User: The target is an FCD domain-containing protein from Rhizobium.

Target sequence: MAEKEASSESFQIGLKSLLDRHPELRPYVPVASRWTELIETYGDALMAKAKWQSDTSDHEMILDHYVAVCDELEATLLANFRAEGW

Starting minibinder: SERIARALEAIEALKEKLEEDDPLYIILSRLYEVAERAEEILEAIEADPGGEDAEYDRRQAARLLEAAEKLTALKGGYIAQ

Every structure and binding outcome here comes from computation, not experiment.

What does L24M do to the binder?

Model: This variant is expected to be a much stronger binder and becomes the current lead. In helix 2, Leu24 rests against the target's Tyr66 and makes a backbone hydrogen bond to it. Met24 loses that bond but keeps the packing and also reaches target Ile62, perhaps through its longer, flexible side chain. Binder Gln60 loses its hydrogen bond to target Trp35.

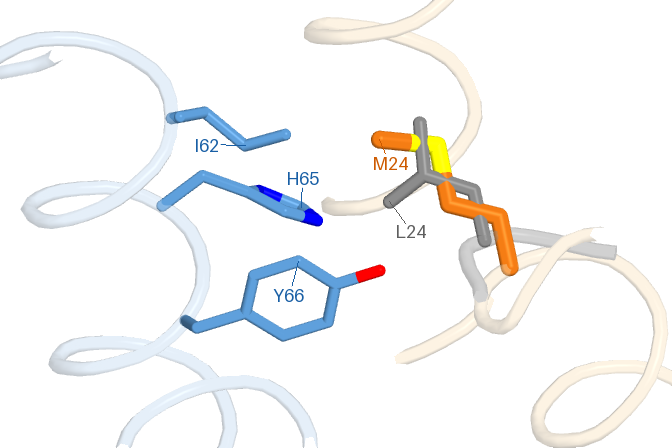
L24M, with the old side chain gray, the new one orange and target Ile62, His65 and Tyr66 blue. Dashes in these pictures mark polar contacts in a single prediction; the text follows the consensus of the predictions, so the two can differ.

User: What about E33D/L64V?

Model: A much weaker binder is expected. Both swaps shorten side chains: Asp33 only grazes target Glu37, and Val64 loses leucine's light touch on target Trp35 and Leu38. Binder Met24, Ile27 and Val34 also lose packing. Neither swap can be blamed alone.

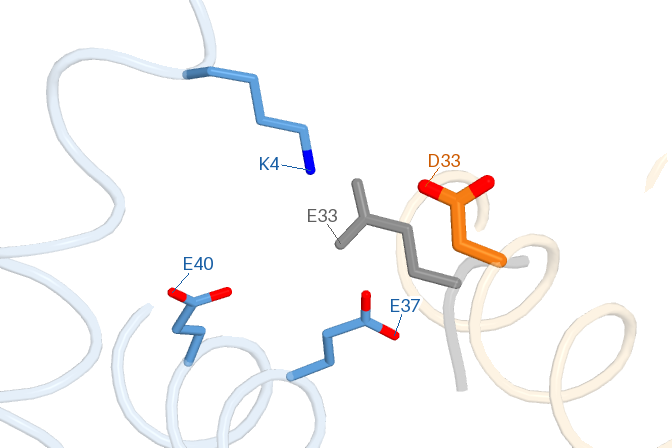
E33D beside target Lys4, Glu37 and Glu40.

User: How does L71F fare?

Model: It is expected to be a much weaker binder. Leu71, in helix 3, nestles against target Val69, Glu72 and Leu73, whereas Phe71 merely brushes Val69. The rigid ring probably fits this spot poorly.

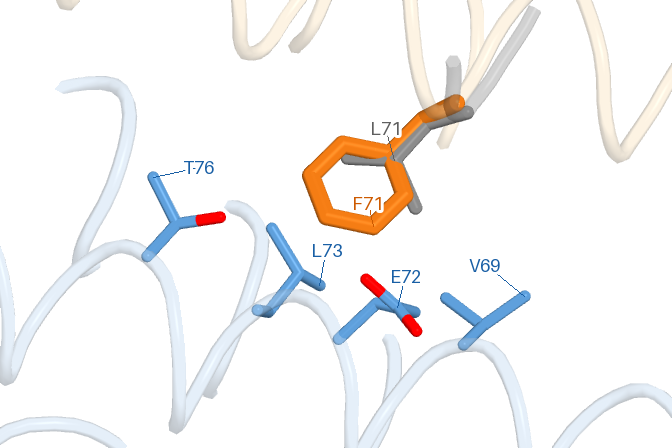
L71F near target Val69, Glu72 and Leu73.

User: And R63K?

Model: The prediction is a weaker binder. Arg63 in helix 3 lies against target Asn80, which Lys63 hardly reaches, and binder Ala67 and Leu71 lose contacts too. The charge is unchanged, so arginine's length and flat tip may be what matter.

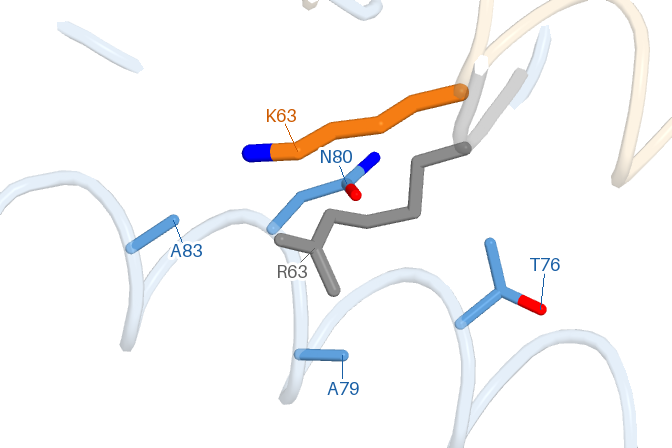
R63K with target Asn80 and Ala83.

User: What happens with Q81A?

Model: This is expected to be a weaker binder. The binder's terminal Gln81 skims target Met61, and alanine makes no lasting contact. So faint a contact hardly explains the result.

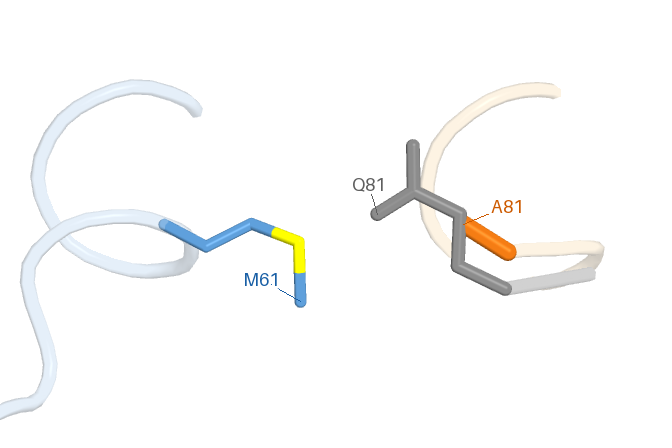
Q81A next to target Met61.

User: What of Y56R/L74T?

Model: The pair is expected to give a much weaker binder. Tyr56 in helix 3 hydrogen-bonds to target Arg34 and Glu84. Arg56 forms a salt bridge with Glu84 but puts a positive charge beside Arg34. Meanwhile, the smaller Thr74 loses leucine's packing against target Ala68 and Val69. Either change could be costly.

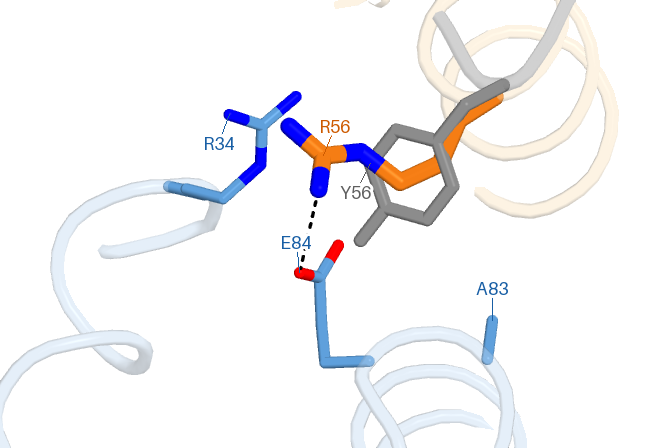
Y56R near target Arg34 and Glu84.

User: What does R30L do?

Model: It is expected to be a much weaker binder. Arg30 in helix 2 forms salt bridges with target Glu40 and Asp44, hydrogen-bonds to Ser7 and lies against Thr41. The variant cannot be placed reliably, so its contacts are unknown, but leucine has no way to pair with those acids.

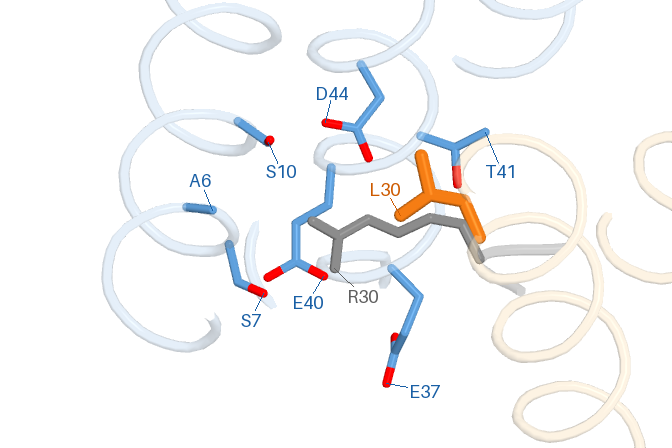
R30L laid onto the earlier design's pose, with target Ser7, Glu40, Thr41 and Asp44.

User: And Y56W?

Model: Expect a weaker binder. Trp56 leans on target Ala83 and gives up tyrosine's hydrogen bonds to target Arg34 and Glu84. Tyrosine's hydroxyl can both donate and accept, which may suit that oppositely charged pair.

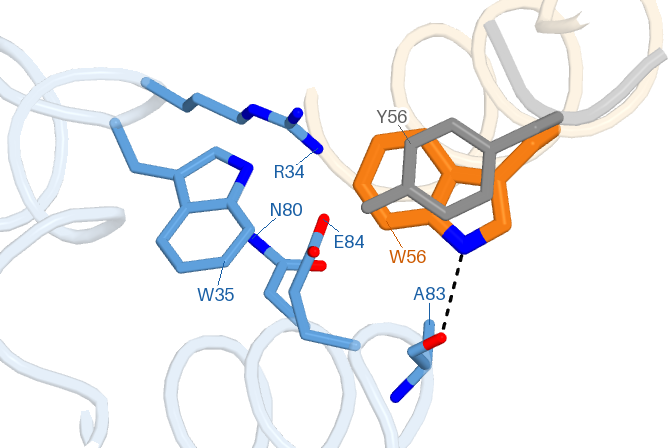
Y56W among target Arg34, Ala83 and Glu84.

User: How about R30N?

Model: This variant is expected to be a weaker binder than the current lead. Asn30 still touches target Thr41 and hydrogen-bonds to Asp44, but the salt bridges and the bond to target Ser7 are gone. A short, neutral polar group seems to replace only part of what arginine offers.

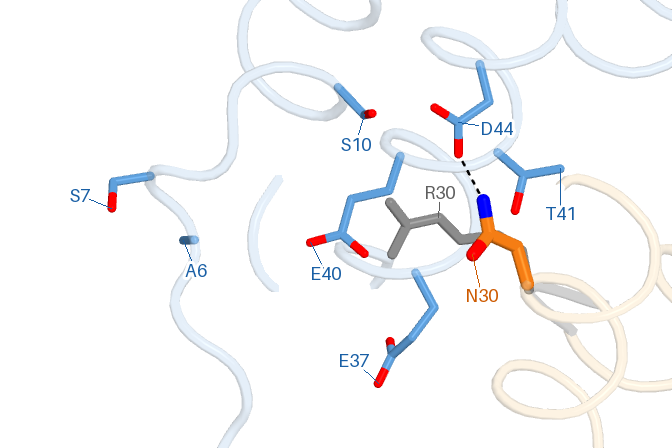
R30N facing target Ser7, Glu40, Thr41 and Asp44.

User: What comes of M24S?

Model: A stronger binder is expected, making this the current lead. The contacts do not readily explain it: Ser24 loses target Ile62 and only grazes Tyr66. Elsewhere, binder Gln81 settles against target Met61, while binder Ile27 leaves target Asp44. Since serine outdoes methionine, reaching Ile62 from here appears dispensable.

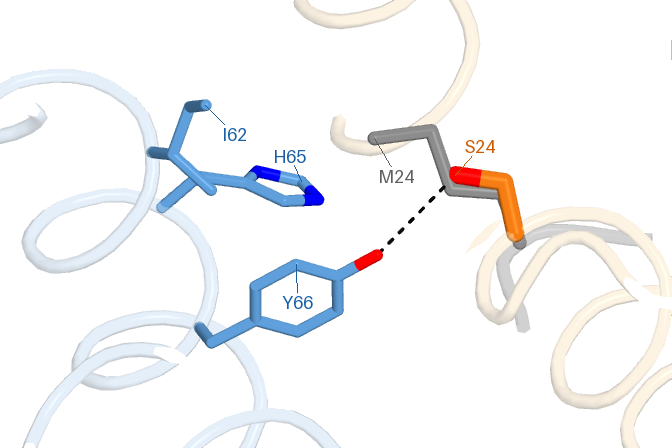
M24S beside target Ile62, His65 and Tyr66.

User: What about E33N/Q81V?

Model: Predicted binding is about the same, so the current lead stays. Asn33 keeps the packing against target Glu37 while removing a negative charge near target Glu3 and Glu40. Val81 touches target Met61 as glutamine does. Any relief of repulsion brings no net gain in this pairing.

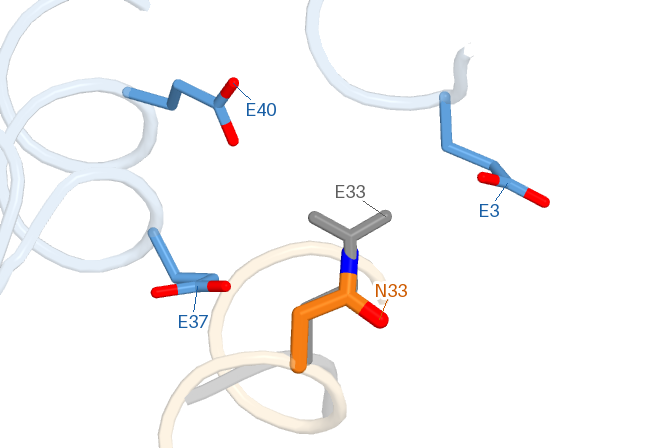
E33N with target Glu3, Glu37 and Glu40.

User: And R37E/K75Y?

Model: Together they are expected to make a weaker binder. The binder's Arg37 forms a salt bridge with the target's Glu37 and hydrogen-bonds to the backbone of target Arg34; reversing its charge removes both. Tyr75 packs against target His65 and Val69 but lacks lysine's hydrogen bonds to His65 and Tyr66. The two effects cannot be separated.

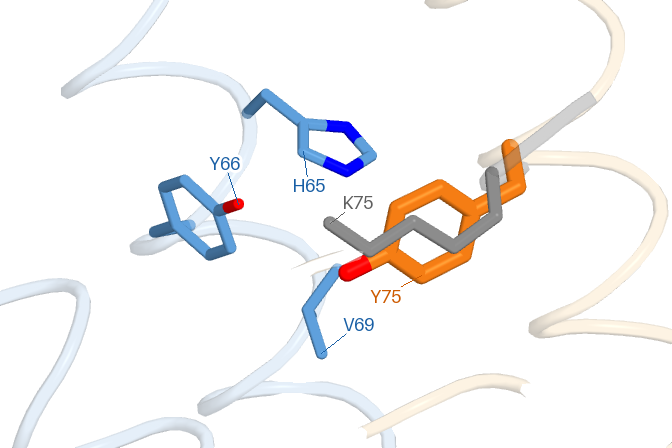
K75Y near target His65, Tyr66 and Val69.

User: How does R30H/L64W do?

Model: It is expected to be a much weaker binder. His30 hydrogen-bonds to target Asp44 but loses the salt bridges and the bonds to target Ser7 and Ser10. Trp64 adds contacts with target Trp35 and Asn80. Losing arginine is a plausible cause, given the other swaps there, though the bulky tryptophan may contribute.

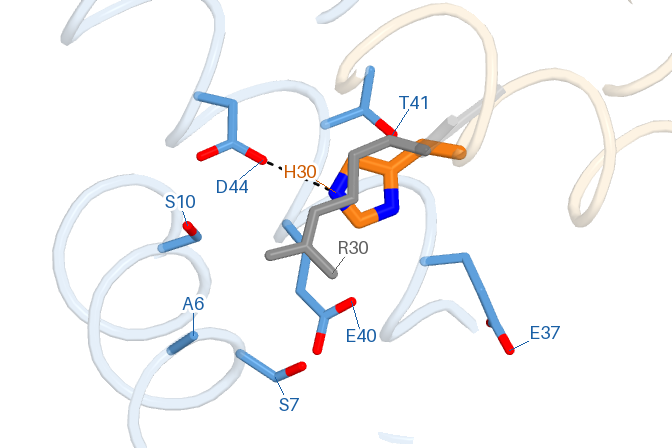
R30H among target Ser7, Ser10, Glu40 and Asp44.

User: What does Y78F change?

Model: An equally strong binder, roughly, is expected, and the swap is not kept. Phe78 in helix 3 lies against target Ile62 and His65 just as tyrosine does, suggesting that the hydroxyl adds little.

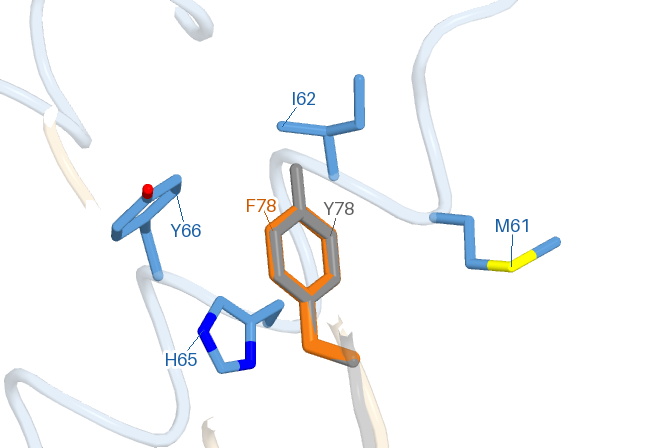
Y78F beside target Ile62 and His65.

User: And L74N?

Model: The variant is expected to be a weaker binder. Leu74 covers target Ala68, while Asn74 only brushes target His65. Binder Arg63 also loses a hydrogen bond to target Asn80. A polar amide is probably a poor match for this small nonpolar patch.

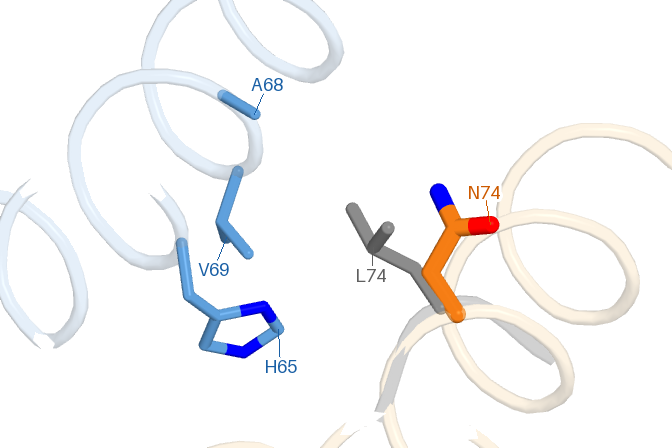
L74N with target His65, Ala68 and Val69.

User: What about Y78Q?

Model: Here a weaker binder is predicted. Gln78 keeps contact with target His65 but loses Ile62. With phenylalanine tolerated, the broad aromatic ring looks like the useful feature.

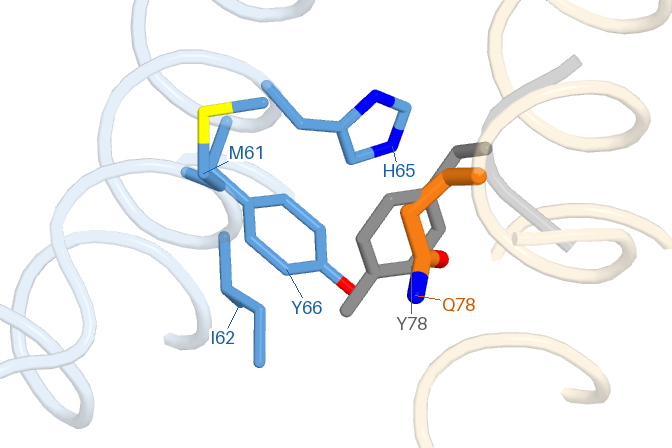
Y78Q near target Ile62 and His65.

User: How does I27V turn out?

Model: It is expected to be a weaker binder. Ile27 in helix 2 sits against target Ala45 and Tyr66. Valine, one carbon smaller, loses both and just skims target Thr41 and Asp44, so the extra reach seems to count.

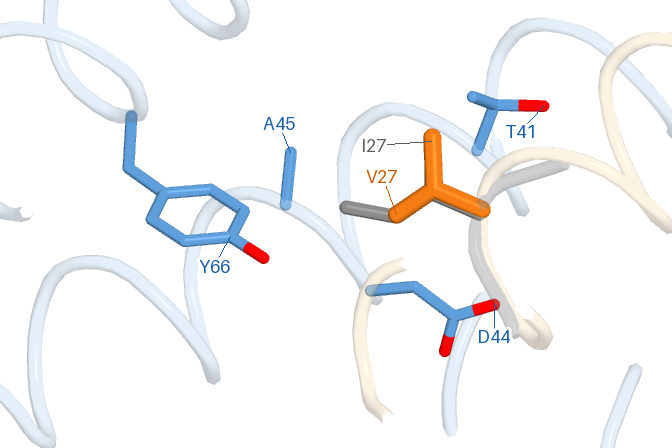
I27V among target Thr41, Asp44, Ala45 and Tyr66.

User: What happens with E33Q/K75N?

Model: This variant is expected to be a stronger binder and becomes the current lead. Gln33 stays against target Glu37 without placing a negative charge near target Glu3 and Glu40. Asn75 keeps a hydrogen bond to target His65 but drops the one to Tyr66. That tyrosine gains packing from binder Pro23 and a backbone hydrogen bond from binder Ser24, although helix 3 loses some packing. Reduced repulsion may help, but E33N/Q81V removes the same charge without benefit, and neither swap is tested alone.

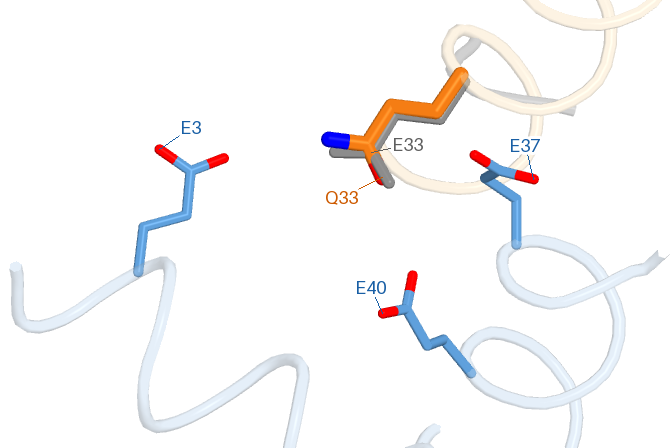
E33Q beside target Glu3, Glu37 and Glu40.

User: Which design is best overall?

Model: The current lead, which carries L24S/E33Q/K75N relative to the start. It is expected to be a much stronger binder than the starting design, and its interface is predicted with confidence.

Final sequence: SERIARALEAIEALKEKLEEDDPSYIILSRLYQVAERAEEILEAIEADPGGEDAEYDRRQAARLLEAAEKLTALNGGYIAQ

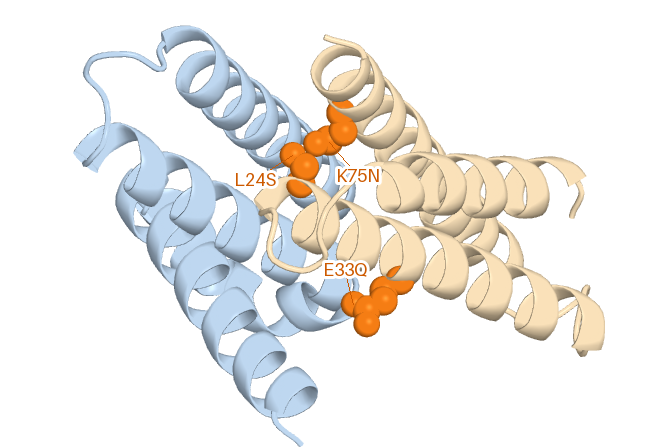
The whole final complex, with the target pale blue, the binder pale orange and the L24S/E33Q/K75N side chains as orange spheres.

User: What does this target want from a binder?

Model: On binder helix 2, the predictions favor arginine at position 30, pairing with target Glu40 and Asp44, and isoleucine at 27, reaching target Ala45 and Tyr66. Serine does best of the residues tried at 24, for reasons that remain unclear. Binder Arg37 and a neutral Gln33 appear to suit the acidic surface around target Glu37, though that evidence comes from paired swaps.

On helix 3, they favor Tyr56 bridging target Arg34 and Glu84, arginine at 63, leucines at 71 and 74 against the target stretch from Ala68 to Leu73, and an aromatic ring at 78 beside target His65. Binder Asn75 hydrogen-bonds to that histidine, but its own contribution is uncertain.

The predictions argue against replacing binder Arg30, trimming Ile27 or Gln81, putting bulkier rings at 56 or 71, and placing polar amides at 74 or 78.